Side-chain swaps in a minibinder against a Planctomycetota peptidase A2 domain

The target was a peptidase A2 domain-containing protein from Planctomycetota.

Target sequence: MEGLLDTGSDDTVFPERVAARIGVDLTHAPTGGASGVGGGTALLRYAEVVLRLSDGREHRQWTARVGFTSAPLKRPLFGFAGFLQYFTASFHGDREEVELTINRLYQGT

Starting binder sequence: SSPIRIPLPDAASPEDARAALAALFDAGAPKYEIRESEENGRPVVTITYEYLRRNEDGEPEPFAFPSITIEKK

The two are predicted to dock like this:
Amino acid sequence: MEGLLDTGSDDTVFPERVAARIGVDLTHAPTGGASGVGGGTALLRYAEVVLRLSDGREHRQWTARVGFTSAPLKRPLFGFAGFLQYFTASFHGDREEVELTINRLYQGT
Amino acid sequence: SSPIRIPLPDAASPEDARAALAALFDAGAPKYEIRESEENGRPVVTITYEYLRRNEDGEPEPFAFPSITIEKK
Repeated sequence: MEGLLDTGSDDTVFPERVAARIGVDLTHAPTGGASGVGGGTALLRYAEVVLRLSDGREHRQWTARVGFTSAPLKRPLFGFAGFLQYFTASFHGDREEVELTINRLYQGT
Repeated sequence: SSPIRIPLPDAASPEDARAALAALFDAGAPKYEIRESEENGRPVVTITYEYLRRNEDGEPEPFAFPSITIEKK
């Protein structure tokens, strides 16, 4: 069975140029491999960064270990690890939205 | 604490909303922008997404996924 929870082991992934722009040195970063990134197996280099999610009214900020790749990405990937794991999602079809509320794993502000 | 709201255009059911949320994060081709800036003298990267939804008149209009800002620990 495939679903959000089943894909939750997928890393949160950004292009390596993001690491360079924020001054994160990946030279000695731990590595891993990821399938499906860029259409095949890609090398990820991991680092801890600060993420902030904002909807314009509320914001949440936390430290997360994320993957960086030199493989082509059409868009950043927001996976379970480092991102979705910290939230409980409440679906509101009548408002066409999902509300993310921090859960017990969240350690941010 | 107050929730962060993610718009899910055209979702009609919890199953559709769950699929739309998964598609948003892993998805297709939302329009997005990566912007570089500084906050308190520190370089940051902000990612914004844009989706189309229908307004009260049935016309498509953009609305955005919450922004994601990334900075060095």

Every structure and every effect on binding described here came from computation, so each is a plausible guess and none is a measurement.

The first variant put isoleucine in place of the binder's Leu21 and leucine in place of Lys73. The pair was predicted to be tolerated, and the starting design remained the incumbent. Ile21, in the helix, still rested on the target's Phe91. Leu73 kept the loop against the target's Glu48 and Thr63 but gave up a salt bridge to Glu48, suggesting that this charge pair mattered little.

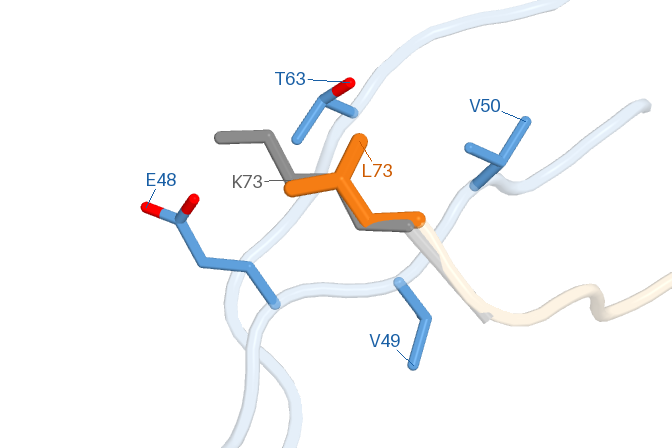
Leucine replaces Lys73 near the target's Glu48 and Thr63, with the old side chain gray, the new one orange and target residues blue. The close-ups each come from a single predicted structure, whose polar contacts are dashed; the text goes by what most predictions agree on, which may be fewer bonds.

Next came phenylalanine in place of Tyr49, and isoleucine in place of both Pro66 and Thr69. This variant was predicted to bind more tightly and became the incumbent, carrying all three swaps forward. Each position kept its target partner: Phe78 for Phe49, Asp55 for Ile66 and Arg52 for Ile69. Positions 66 and 69 lay in the binder's fourth strand, which paired with the target backbone, and isoleucine suits a strand far better than proline does. That may have helped, although no swap was tested alone.

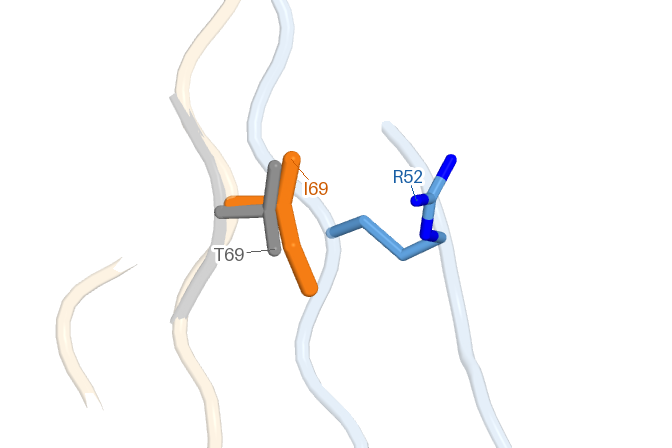
Isoleucine replaces Thr69 beside the target's Arg52.

With arginine in place of both Ser2 and Glu71, the modelled interaction was essentially unchanged, and the incumbent stayed. Arg2, in the opening loop, added a salt bridge to the target's Glu58 without evident benefit. Arg71 held the same backbone hydrogen bond to the target's Val50, a bond that does not depend on side-chain charge.

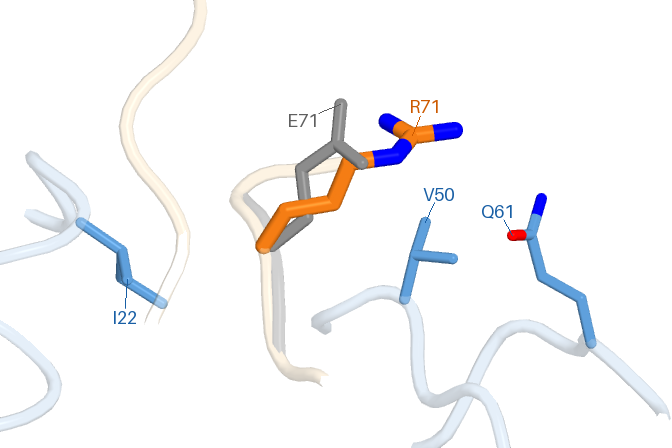
Arginine replaces Glu71 near the target's Ile22, Val50 and Gln61.

Valine in place of Arg18, glutamate in place of Arg35 and phenylalanine in place of Ile47 performed on a par with the incumbent in silico and were not kept. Val18 gave the helix a new contact with the target's Phe91, while position 35 had no lasting contact before or after. In the third strand, Phe47 lay against the target's Phe14 and Pro76 as isoleucine had, so that patch apparently accepted either large hydrophobic residue.

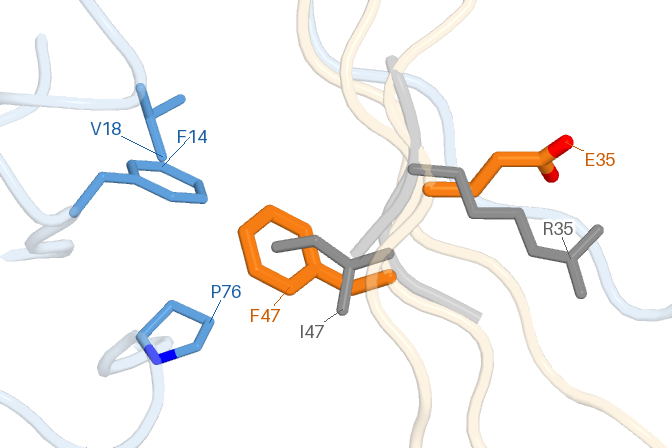
Phenylalanine replaces Ile47 and glutamate replaces Arg35, shown with the target's Phe14, Val18 and Pro76.

Tyrosine in place of Leu24, arginine in place of Pro43 and alanine in place of Ile47 were predicted to be severely damaging and were discarded. No reliable binding arrangement emerged, so only the old contacts offered clues. Leu24 had grazed the target's Leu84 and Leu100, Pro43 had rested on its Ile22, and Ile47 had covered its Phe14 and Pro76. Crowding, a charge beside a nonpolar patch or lost hydrophobic bulk could each have contributed.

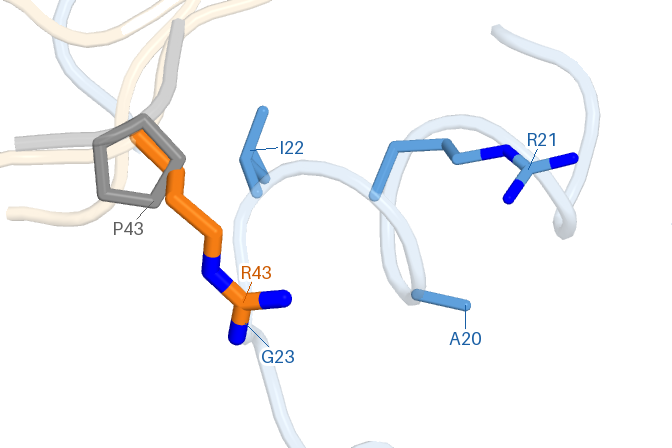
Arginine replaces Pro43 near the target's Arg21 and Ile22.

The following variant had lysine in place of Arg5, phenylalanine in place of Tyr32 and alanine in place of Ile69. It was predicted to bind about as well as the incumbent, which was retained. Lys5 lost the salt bridges to the target's Glu97 and Glu99, and Phe32 lost a hydrogen bond to the backbone of the target's Lys74. Ala69 preserved the backbone pairing with the target's Arg52, which gained a salt bridge from the binder's Glu71. A large side chain thus seemed unnecessary at position 69.

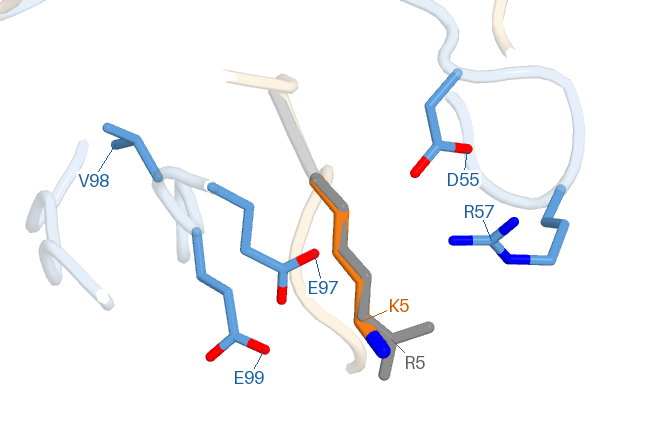
Lysine replaces Arg5 among the target's Asp55, Arg57, Glu97 and Glu99.

Tyrosine in place of both Ile4 and Glu36, with arginine in place of Leu8, was predicted to be tolerated but did not displace the incumbent. In the first strand, Tyr4 occupied the site between the target's Leu53 and Arg60 and added hydrogen bonds to their backbones. Arg8 lost leucine's packing against the target's Phe91 and Val98 but kept the backbone bond to Glu96. Tyr36 traded a salt bridge with the target's Arg21 for a hydrogen bond to Arg17. Gains and losses may have cancelled.

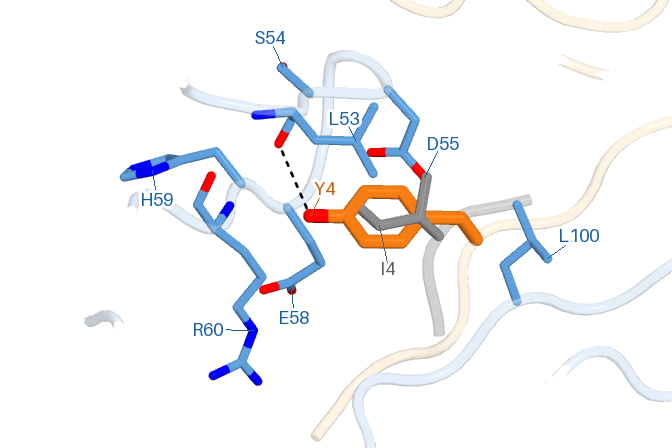
Tyrosine replaces Ile4 among the target's Leu53, Asp55, Arg60 and Leu100.

Proline in place of Asp10 and threonine in place of Ser67 were predicted to stabilize the complex, and both entered the new incumbent. Asp10, in a loop, had only brushed the target's Glu96, whereas Pro10 settled against it without bringing a second negative charge. Thr67 kept the backbone bond to the target's Ser54, and its branched side chain may have favored the strand shape. The binder's Leu24 also reached the target's Val98. Either swap could have been responsible.

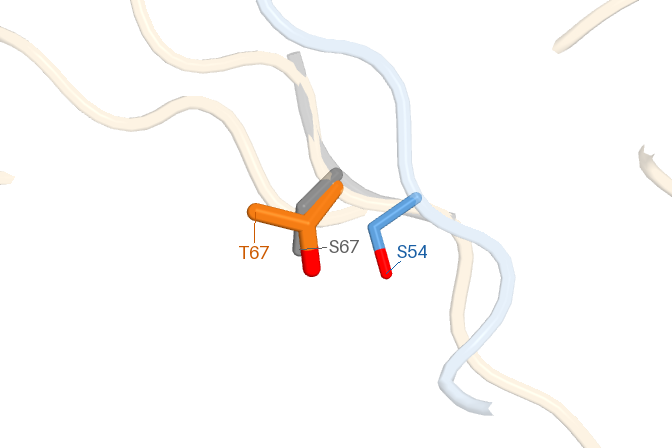
Threonine replaces Ser67 beside the target's Ser54.

A variant with isoleucine in place of Ser2, glutamate in place of Pro7 and aspartate in place of Glu38 underperformed badly in silico and was dropped. Ile2 retained serine's contacts with the target's Glu58 and Arg60, and position 38 remained at the fringe of the target's Arg21. Glu7, however, brought a negative charge close to the target's Glu97. Repulsion was a plausible cause, although the contacts hardly explained so large a loss.

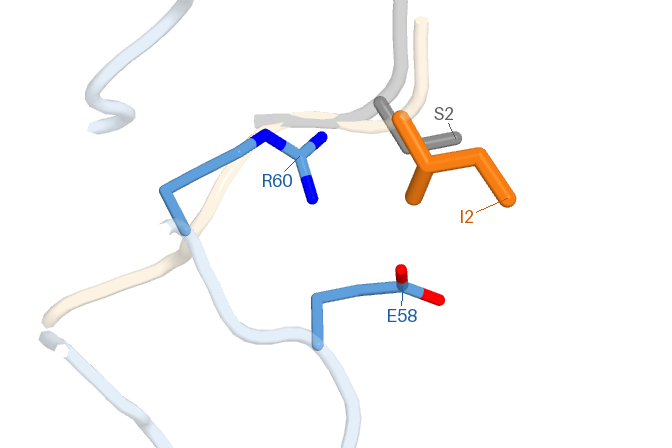
Isoleucine replaces Ser2 near the target's Glu58 and Arg60.

Then came glutamine in place of Ile66, tryptophan in place of Ile69 and leucine in place of Lys72. The modelled interaction got much weaker, so the incumbent stood. Gln66 made only glancing contact where isoleucine had sat against the target's Asp55. Trp69 kept the pairing with the target's Arg52 but spread onto Ser54, and Leu72 lost lysine's hydrogen bond to the backbone of the target's Gly23. Together they may have unsettled the fourth strand and the loop after it.

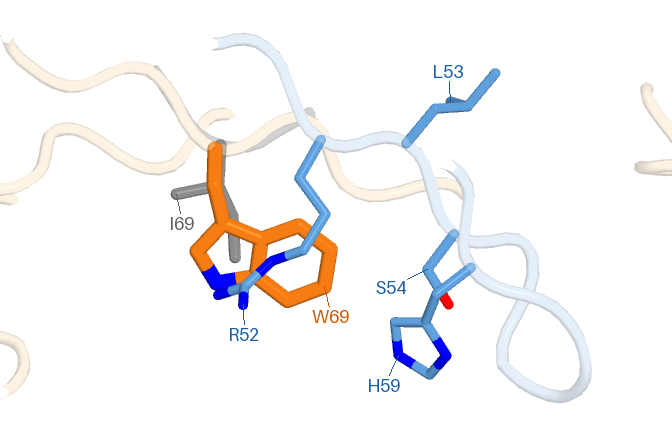
Tryptophan replaces Ile69 near the target's Arg52 and Ser54.

Aspartate in place of Ser2, glutamate in place of Arg5 and methionine in place of Leu8 left predicted binding about level and were not adopted. Asp2 kept the backbone bond to the target's Arg60 despite sitting near its acidic Glu58. Glu5 exchanged a salt bridge with the target's Glu99 for one with Arg57; with both charges nearby, either sign apparently met attraction and repulsion alike. Met8 reproduced leucine's contacts.

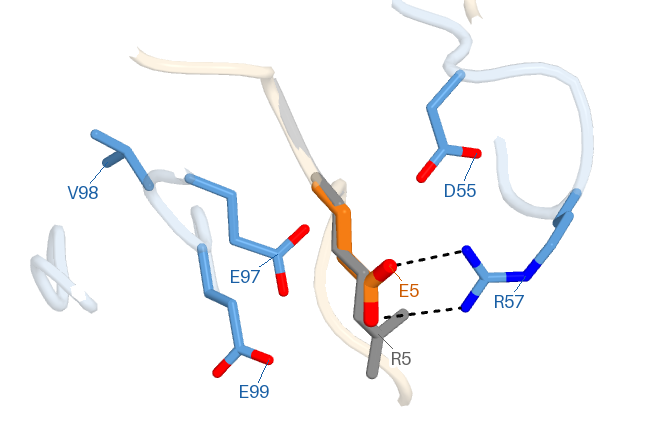
Glutamate replaces Arg5 among the target's Asp55, Arg57, Glu97 and Glu99.

With leucine in place of Ser1 and aspartate in place of Glu36, the binder was predicted to bind more weakly, and the incumbent was kept. The first residue moved from the target's Ile102 to its Arg60. Asp36, in the second strand, still touched the target's Arg21, but its salt bridge shifted to Arg17. These modest rearrangements did not reveal which swap was costly.

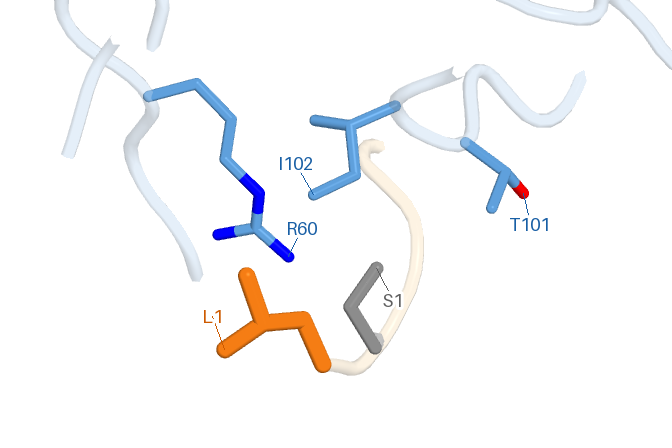
Leucine replaces Ser1 near the target's Arg60 and Ile102.

Tryptophan in place of Ser1, alanine in place of Pro7 and leucine in place of Phe49 were predicted to destabilize the complex and were set aside. Trp1 extended beyond the target's Ile102 to Arg60 and Thr109, while Ala7, like proline, scarcely met the target. Leu49 lost the aromatic contact with the target's Phe78, a possible cause. Still, this was another setback involving a larger hydrophobic residue at position 1.

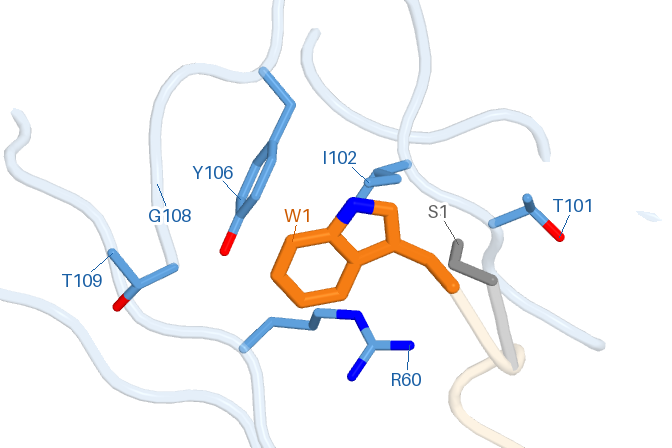
Tryptophan replaces Ser1 near the target's Arg60, Ile102 and Thr109.

The variant with leucine in place of both Pro3 and Val45 underperformed the incumbent in silico and was not carried forward. Leu3 added the target's Thr101 to the existing contact with Glu99, but its neighbors Ser2 and Ile4 lost contacts with the target's Arg60. Val45 had nestled among Val18, Arg21 and Ile22 of a target helix, whereas Leu45 reached only Val18. The longer side chain may simply have fitted less well.

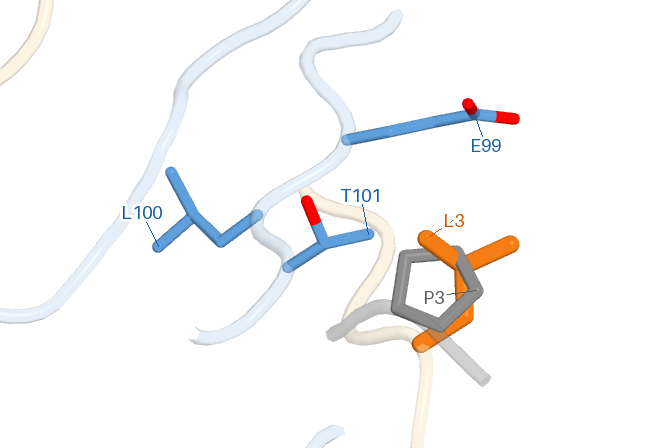
Leucine replaces Pro3 beside the target's Glu99, Leu100 and Thr101.

Glutamate in place of both Ile4 and Ile70, with methionine in place of Thr67, was predicted to be highly damaging and was rejected. Glu4 lost isoleucine's packing and faced the target's acidic Asp55 and Glu58. Glu70 abandoned the hydrophobic pocket of the target's Phe14, Val18, Val49 and Leu51. The binder shifted and its fourth strand slipped by one residue, so that Ile66 paired with the target's Ser54 and Met67 turned toward its Phe78 and Phe83. The cost of burying a charge probably drove the slip.

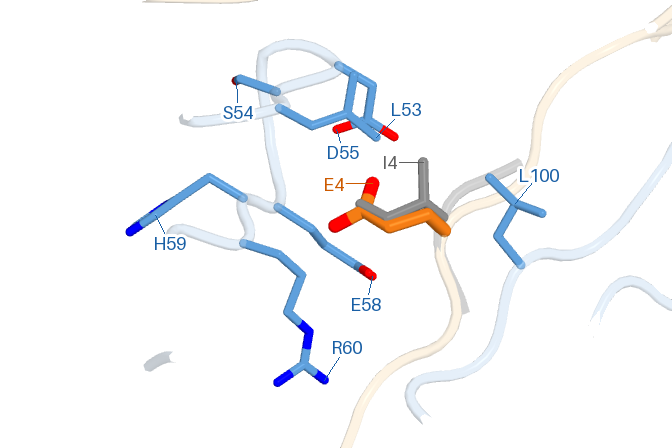
Glutamate replaces Ile4 among the target's Leu53, Asp55, Glu58 and Leu100.

Histidine in place of both Ile66 and Thr67, together with tyrosine in place of Ile69, was predicted to bind far more weakly, leaving the incumbent in place. The swapped positions kept their contacts with the target's Asp55, Ser54 and Arg52, so these did not explain the drop. The binder's helix, however, lost contacts with the target's Leu53, Arg75 and Val98. Replacing compact, branched strand residues with rings may have disturbed how the binder sat.

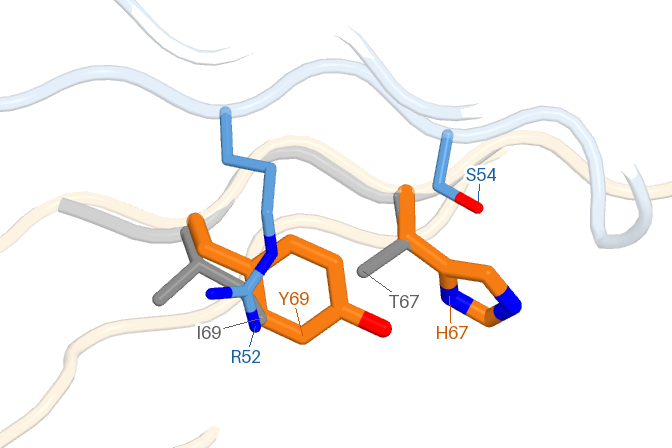
Tyrosine replaces Ile69 and histidine replaces Thr67 beside the target's Arg52 and Ser54.

Another variant put proline in place of Ala17, glutamate in place of Ile34 and aspartate in place of Glu36. The modelled interaction got stronger, and this became the incumbent. Unlike alanine in the previous incumbent, Pro17 sat against the target's Phe91, as did the binder's Ala20. Ile34 had merely skimmed the target's Arg17, whereas Glu34 formed salt bridges with both Arg17 and Arg21. Asp36 kept the bridge to Arg21. Since Asp36 had also appeared in a weaker variant, the other swaps were likelier contributors, though neither was isolated.

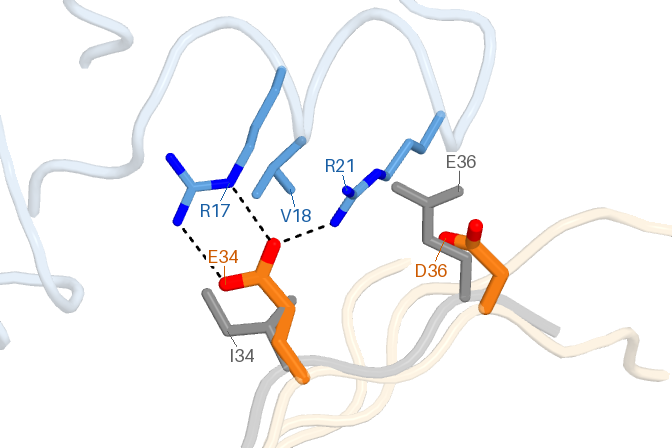
Glutamate replaces Ile34 and aspartate replaces Glu36 near the target's Arg17, Val18 and Arg21.

That design was the best overall, with a confidently modelled interface and much tighter predicted binding than the start. It carried the new residues Pro10, Pro17, Glu34, Asp36, Phe49, Ile66, Thr67 and Ile69.

Final binder sequence: SSPIRIPLPPAASPEDPRAALAALFDAGAPKYEERDSEENGRPVVTITFEYLRRNEDGEPEPFAFITIIIEKK

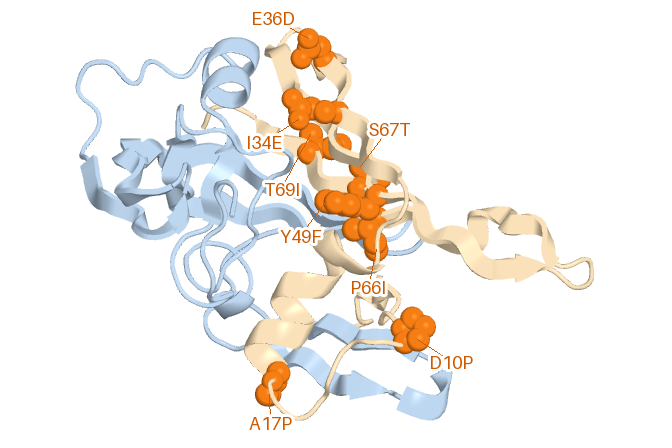
The final complex is shown with the target pale blue, the binder pale orange and the changed side chains as orange spheres.

For this target, the predictions favored a binder that paired backbones along two edges: binder residues 4, 6 and 8 with the target's Leu100, Val98 and Glu96, and residues 67, 69 and 71 with its Ser54, Arg52 and Val50. They favored a large uncharged residue at position 4, and compact side chains at 66, 67 and 69. The hydrophobic contacts came from the binder's Ile70 in the pocket by the target's Phe14, Val45 against the target helix, isoleucine or phenylalanine at 47, an aromatic ring at 49 joining Phe25 and Ile68 on the target's Phe78, and helix residues 17, 20 and 21 on its Phe91. Acidic residues at 34 and 36 suited the target's Arg17 and Arg21, while charge mattered little at binder positions 2, 5, 71 and 73.

The features to avoid, each seen only alongside other swaps, were acids at binder positions 4, 7 and 70, bulky rings along the fourth strand, large hydrophobic residues at position 1, leucine at 45 or 49, and a small side chain at 47.